Edits to a minibinder against a Lichtheimia GSKIP domain-containing protein

The starting design was a 92-residue minibinder that laid its second helix across the strands and adjoining loops of its target, a GSKIP domain-containing protein from Lichtheimia. All structures and binding outcomes described here are predictions, with no experimental measurements behind them.

Target sequence, possibly a single domain of the protein: MRKCSLDEELDAATREYDYGIVPGSCTVFVRDTANNVGRLDLTLLEDVLVVIDLTDQGYMVTSCSALSNAGLALATASKAQSHLNKPFETLESLLMAISPLFCQRFQEVLLSKLLQDPNTNKNSEEDVHQWVQPS

Starting design: SMSKLEQLKEAIKELKETVDELSQRFPDSEEALKIRIEGQKPIWLEYKLKEAGEEGDEEAVEEILEMVEEVKKELKAIKKEEEKKEKKEEKN

Co-folded model of the target and the binder:
Amino acid sequence: MRKCSLDEELDAATREYDYGIVPGSCTVFVRDTANNVGRLDLTLLEDVLVVIDLTDQGYMVTSCSALSNAGLALATASKAQSHLNKPFETLESLLMAISPLFCQRFQEVLLSKLLQDPNTNKNSEEDVHQWVQPS
Amino acid sequence: SMSKLEQLKEAIKELKETVDELSQRFPDSEEALKIRIEGQKPIWLEYKLKEAGEEGDEEAVEEILEMVEEVKKELKAIKKEEEKKEKKEEKN
Repeated sequence: MRKCSLDEELDAATREYDYGIVPGSCTVFVRDTANNVGRLDLTLLEDVLVVIDLTDQGYMVTSCSALSNAGLALATASKAQSHLNKPFETLESLLMAISPLFCQRFQEVLLSKLLQDPNTNKNSEEDVHQWVQPS
Repeated sequence: SMSKLEQLKEAIKELKETVDELSQRFPDSEEALKIRIEGQKPIWLEYKLKEAGEEGDEEAVEEILEMVEEVKKELKAIKKEEEKKEKKEEKN
């Protein structure tokens, strides 16, 4: 559906990052093709609800709310607040900027792909090694 | 012990069904946003309950129970307010 690239992008977003957010939480609630505006929400693994606009400028957080009083939830909500209305080219880069747990899950997925394809292993291995410090 | 976890799973499922009902019945923009915010909480609580069950975290389970009751109260309040608006609209 080339004419509905907004719809295709929004549909992909609801499924693509489920591994790094609260599963099933990414839902679209505005599909305004006339103005090329989409709006979705999702819940970060840090217990933070974020509302995200997709426009011609990219993805940006327009609202965030901590769902619990846990220290990590409050800190992550504050981090998301500091990025309000900052456009990101992809939902992936937005989530990497505000959610440490998303970053962790992303690295785990990247490592999984390296084990499946030795040729791509070469390009990512140095970053994975630095990131996976003994804990 | 298992009955508490399963009771909460069922309660969360009922909250999701209530959110779906309210979303379809009351697409008002003001209350629609409130319904939407409350509707994300059952999805999140389901995830938290799964984690608490796997870790055996009884304190987390009790916190989840309190949050389930809070969401239930809020959804009831939203429904009551919207039904009041329907009555007023019907009289016009």

At one end of the contact face, binder Arg36 formed a salt bridge with target Asp41, hydrogen-bonded to target Thr27 and rested against target Phe29. Binder Gln40 hydrogen-bonded to the target's Thr27, Asp41 and Ser25 backbone, and binder Ile43 lay against that same serine. Further along, binder Trp44 covered target Thr43, Asp47, Leu67 and Ser68, binder Tyr47 met target Val22, Pro23 and Leu45, and binder Lys48 paired with target Asp47.

The first variant had asparagine in place of binder Tyr47, whose ring lay against the target's loop residues Val22, Pro23 and Leu45. Predicted affinity fell sharply from that of the starting design, and no reliable bound arrangement emerged. These target residues are nonpolar, and a short, polar amide was probably a poor substitute for the broad ring that had covered them.

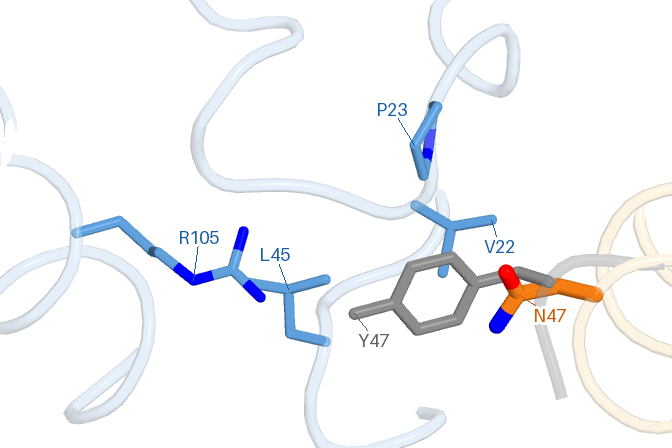
Asparagine in place of binder Tyr47 near target Val22, Pro23, Leu45 and Arg105, with the old side chain gray, the new one orange and target residues blue. In every panel, a dashed line is a polar contact in that particular model; the text counts only contacts that most of the models share.

The next variant put arginine in place of binder Tyr47, over the same nonpolar patch. It was expected to be a much weaker binder than the starting design and could not be placed on the target with confidence. Length alone apparently did not replace the ring, and a positive charge may have been unwelcome on this patch, close to target Arg105.

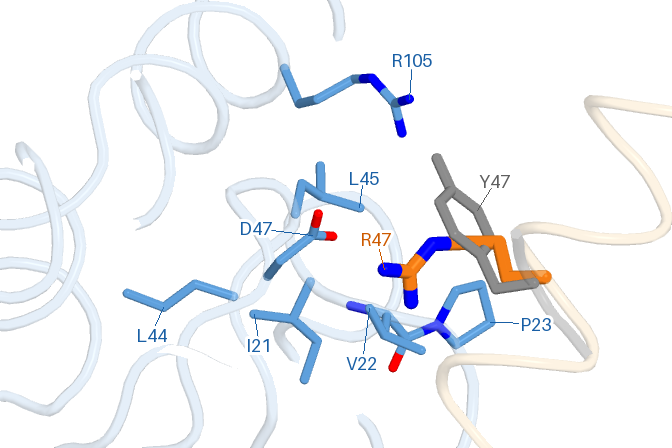
Arginine in place of binder Tyr47, overlaid on the earlier design's pose, with target residues including Val22, Pro23, Leu45 and Arg105.

Three binder edits then came together: tyrosine in place of Trp44, phenylalanine in place of Tyr47 and arginine in place of Lys48. The tryptophan had hydrogen-bonded to target Asp47, the lysine had formed a salt bridge with it, and the original tyrosine had covered the nonpolar loop patch. Predicted affinity dropped steeply, and the binding position became uncertain. Each edit preserved aromatic character or charge, which suggested that side-chain shape also mattered, although none could be blamed individually.

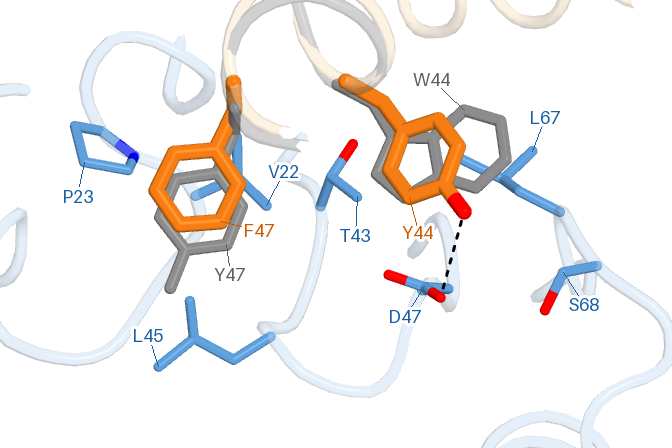
Tyrosine in place of binder Trp44 and phenylalanine in place of binder Tyr47, with target Val22, Pro23, Thr43, Leu45, Asp47 and Leu67.

Another variant combined glutamine in place of binder Lys41, which only grazed target Leu67, with tyrosine in place of binder Trp44 and arginine in place of binder Lys48, both partners of target Asp47. The expected result was a far weaker binder, with no dependable model of the complex. Since binder Tyr47 was intact this time, suspicion fell on the two edits shared with the preceding variant, though their effects were not isolated.

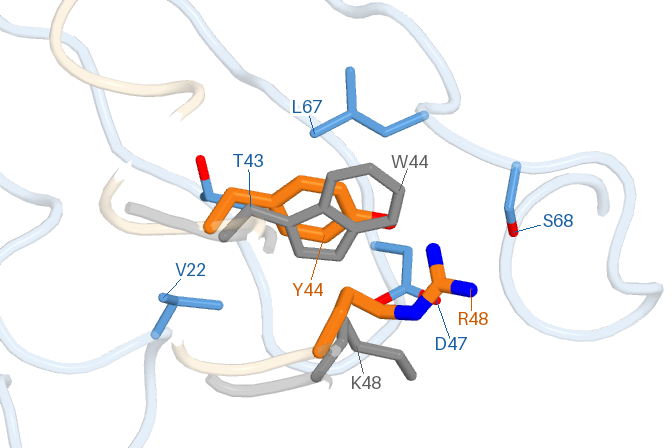
Tyrosine in place of binder Trp44 and arginine in place of binder Lys48, with target Thr43, Asp47, Leu67 and Ser68.

Arginine was next tried in place of binder Gln40, which hydrogen-bonded to target Ser25, Thr27 and Asp41 and touched target Leu49. Predicted affinity fell, leaving the starting design as the best design so far. The arginine formed a salt bridge with target Asp41 and leaned on target Thr27, but the glutamine's hydrogen bonds were gone, as was the bond from binder Arg36 to target Thr27. The added charge pair seemingly did not repay the loss of that polar network.

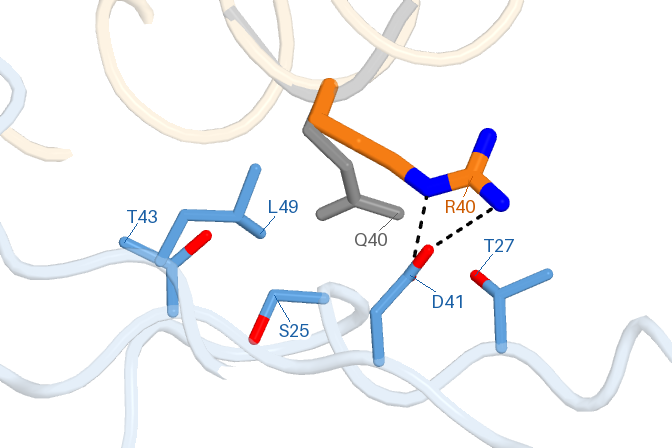
Arginine in place of binder Gln40, with target Ser25, Thr27, Asp41, Thr43 and Leu49.

The following variant had alanine in place of binder Pro42, a residue in the second helix with no steady contact to the target. Predicted affinity rose, and the edit was carried forward in the new best design so far. The alanine made no steady target contact either, so direct contacts did not explain the gain. Proline lacks the backbone hydrogen used in helical hydrogen bonding, whereas alanine favors helices, so the edit may have steadied the helix that presents the binding residues.

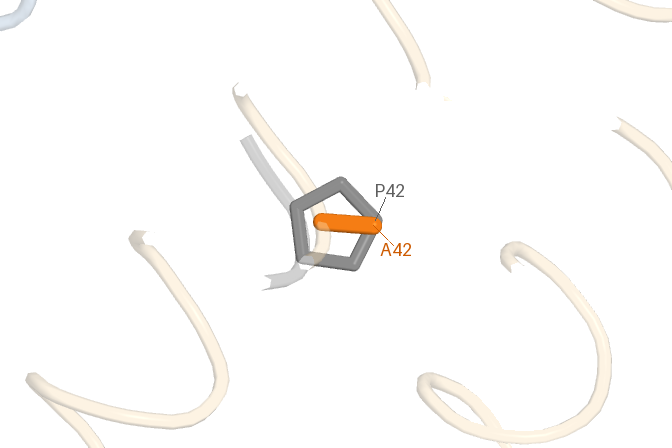
Alanine in place of binder Pro42, with no target residue near enough to be drawn.

On the Ala42 design, the binder received leucine in place of Arg36, valine in place of Gln40 and methionine in place of Tyr47. The arginine and glutamine had bonded to target Thr27 and Asp41, while the tyrosine had covered target Val22, Pro23 and Leu45. This variant was expected to be a much weaker binder, and its placement was unresolved. Leucine and valine cannot make side-chain hydrogen bonds to that polar strand surface, a plausible cost, but losing the aromatic ring may also have contributed.

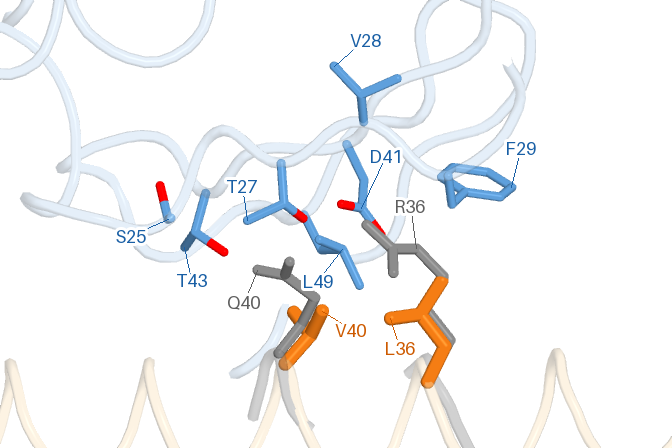
Valine in place of binder Gln40 and leucine in place of binder Arg36, overlaid on the earlier design's pose, with target Ser25, Thr27, Phe29 and Asp41.

The next set of binder edits was tyrosine in place of Gln40, glutamate in place of Lys41 and arginine in place of Lys48. The glutamine had bonded to target Ser25, Thr27 and Asp41, binder Lys41 had no lasting target contact in this design, and binder Lys48 had paired with target Asp47. Predicted affinity fell far below that of the best design so far, and no trustworthy contacts could be read. A bulky ring may have fitted the glutamine's site poorly, though the other edits could also have been responsible.

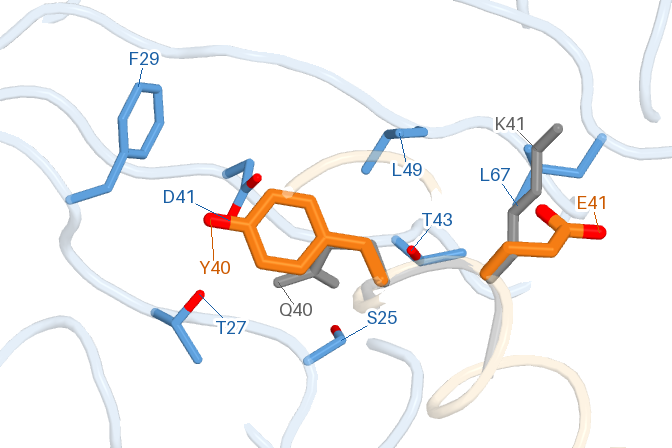
Tyrosine in place of binder Gln40 and glutamate in place of binder Lys41, overlaid on the earlier design's pose, with target Ser25, Thr27, Asp41, Leu49 and Leu67.

Proline was then put in place of binder Ile43, which rested on target Ser25. The fall in predicted affinity was large. The proline still touched that serine, and binder Trp44 lost its contact with target Ser68, a small change for so large an effect. Strain in the helix was a likelier cause, consistent with the earlier gain from removing the proline next door.

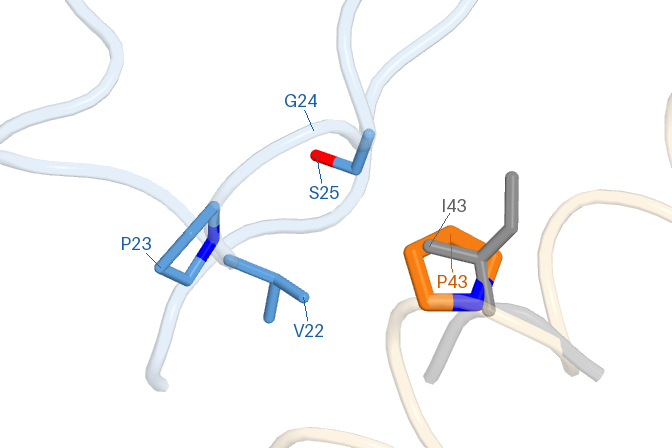
Proline in place of binder Ile43, with target Val22, Pro23, Gly24 and Ser25.

A further variant had serine in place of binder Trp44, which spanned target Thr43, Asp47, Leu67 and Ser68 and hydrogen-bonded to the aspartate. It was expected to be a far weaker binder. The serine kept a hydrogen bond to target Asp47 but none of the packing, and binder Gln40 lost its bond to target Thr27 and its packing against target Asp41. This suggested that position 44 needed nonpolar bulk and that the hydrogen bond alone was insufficient.

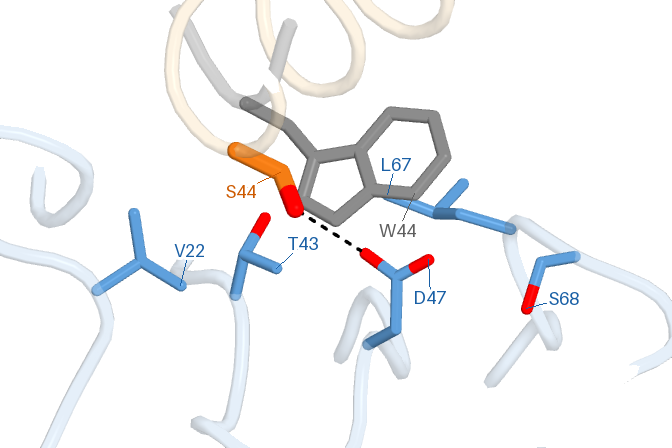
Serine in place of binder Trp44, with target Thr43, Asp47, Leu67 and Ser68.

The binder was next given tyrosine in place of Ile37, methionine in place of Gln40 and glutamate in place of Lys41. Of the old residues, only the glutamine had engaged the target steadily, notably through its hydrogen bonds. Predicted affinity fell sharply, with no well-defined complex. Methionine has roughly glutamine's reach but lacks its amide, so loss of the polar network was again a possible reason, entangled here with the other two edits.

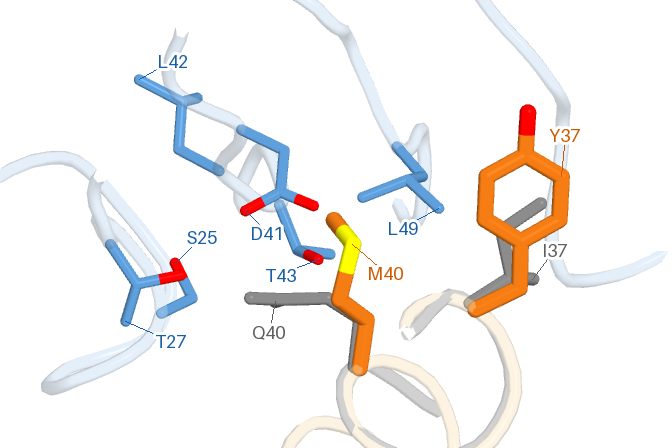
Methionine in place of binder Gln40 and tyrosine in place of binder Ile37, overlaid on the earlier design's pose, with target Ser25, Thr27, Asp41, Thr43 and Leu49.

Tryptophan was then tried in place of binder Tyr47, the residue covering target Val22, Pro23 and Leu45. This variant was expected to be a weaker binder than the Ala42 design. The new ring reached the same target residues, so the contacts did not account for the decline. An aromatic replacement appeared better tolerated than asparagine or arginine had been, but the larger ring may have fitted less well than tyrosine, or the hydroxyl may have been missed.

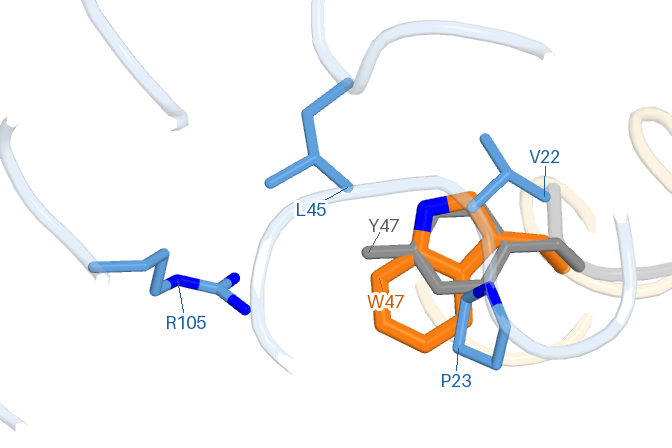
Tryptophan in place of binder Tyr47, with target Val22, Pro23, Leu45 and Arg105.

Another variant of the binder carried tyrosine in place of Arg36, asparagine in place of Ile43 and valine in place of Tyr47. These positions had supplied, respectively, the salt bridge to target Asp41, packing against target Ser25 and cover for the nonpolar loop patch. Predicted affinity dropped greatly, and the binder had no convincing position on the target. Removing a charge pair and nonpolar surface together probably undermined much of the contact face, with each edit's share unknown.

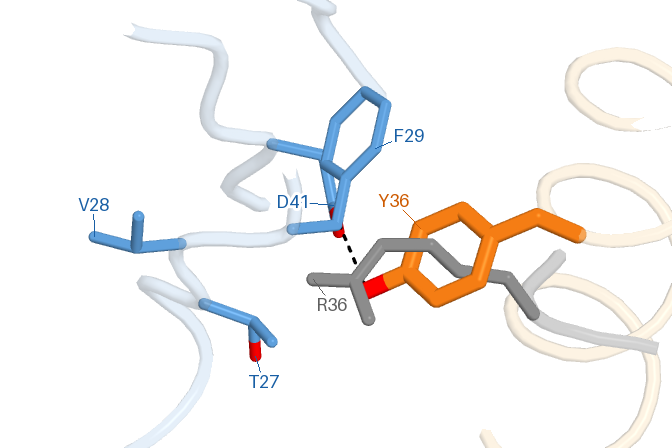
Tyrosine in place of binder Arg36, with target Thr27, Val28, Phe29 and Asp41.

Histidine was next put in place of binder Lys48, the salt-bridge partner of target Asp47. This edit alone was expected to give a much weaker binder, and it left the bound arrangement uncertain. Histidine is shorter than lysine and mostly uncharged at neutral pH, so it probably could not sustain the charge pair.

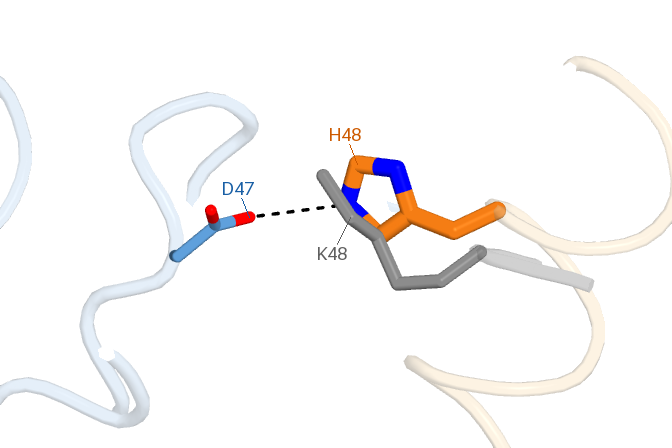
Histidine in place of binder Lys48, with target Asp47.

The binder then received proline in place of Leu33, phenylalanine in place of Ile37 and leucine in place of Trp44. The first two positions had made no steady target contact, while the tryptophan had covered target Thr43, Asp47, Leu67 and Ser68. Predicted affinity rose, and all three edits joined Ala42 in the best design so far. Binder Phe37 now lay against target Leu49 and Leu67, and binder Leu44 retained the packing against target Thr43, Asp47 and Leu67, without the hydrogen bond. Binder Gln40 gained packing against target Ser25, although both it and binder Arg36 lost their bonds to target Thr27.

The added nonpolar contact may have outweighed these losses, but no edit was tested alone. Binder Pro33 made no steady target contact, and its position earlier in the helix may have made proline easier to accommodate than at 42 or 43.

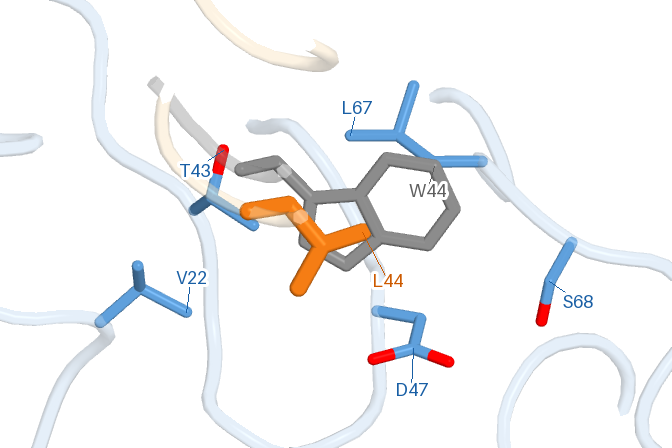
Leucine in place of binder Trp44, with target Thr43, Asp47, Leu67 and Ser68.

From that design came a binder with phenylalanine in place of Ile43, tyrosine in place of Leu44 and glutamate in place of Lys48. The isoleucine had touched target Ser25, the leucine had met target Thr43, Asp47 and Leu67, and the lysine had paired with target Asp47. Predicted affinity fell steeply, no reliable complex emerged, and the edits were dropped. Repulsion between the glutamate and the target aspartate was a plausible cause, though either new ring might also have fitted poorly.

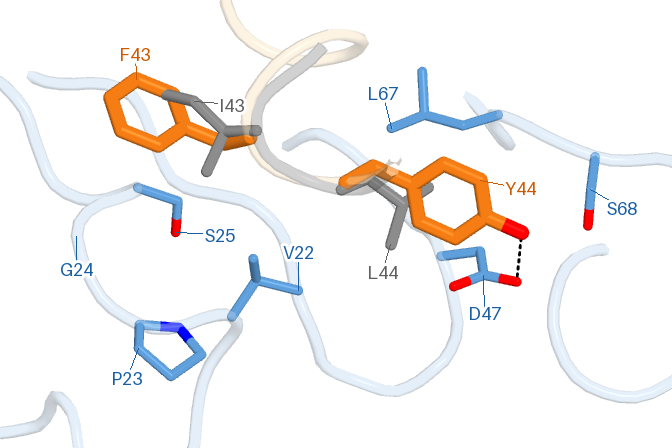
Tyrosine in place of binder Leu44 and phenylalanine in place of binder Ile43, with target Val22, Pro23, Ser25, Asp47 and Leu67.

The best design overall thus carried Pro33, Phe37, Ala42 and Leu44, and was expected to be a much stronger binder than the starting design. Its confidently modelled interface kept both salt bridges. It also showed hydrogen bonds from binder Tyr47 to target Arg105 and from binder Gln40 to target Thr43, with binder Lys41 resting against target Leu67.

Final design: SMSKLEQLKEAIKELKETVDELSQRFPDSEEAPKIRFEGQKAILLEYKLKEAGEEGDEEAVEEILEMVEEVKKELKAIKKEEEKKEKKEEKN

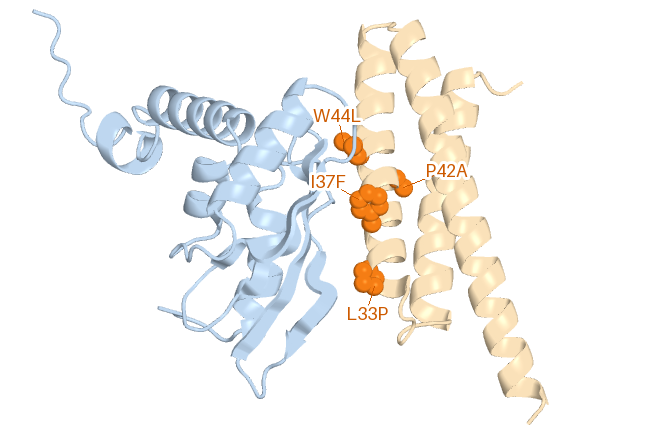
The whole final complex, with the target pale blue, the binder pale orange and the side chains that differ from the start as orange spheres.

Taken together, the predictions favored a helix with a positive residue at each end of its contact face: Arg36 for target Asp41 and Lys48 for target Asp47, with only the lysine tested by a single edit. Between them, they favored glutamine at binder position 40 for hydrogen bonds to the target's Ser25 backbone and polar strand residues, isoleucine at 43 against target Ser25, and tyrosine at 47 over target Val22, Pro23 and Leu45. They also favored a sizeable nonpolar side chain at binder position 44, with the best result coming from leucine there in a set that included phenylalanine at 37, against target Leu49 and Leu67. They disfavored proline at binder positions 42 and 43, a small polar residue at 44, and every replacement tried for Gln40, Tyr47 or Lys48, including combinations of seemingly conservative edits.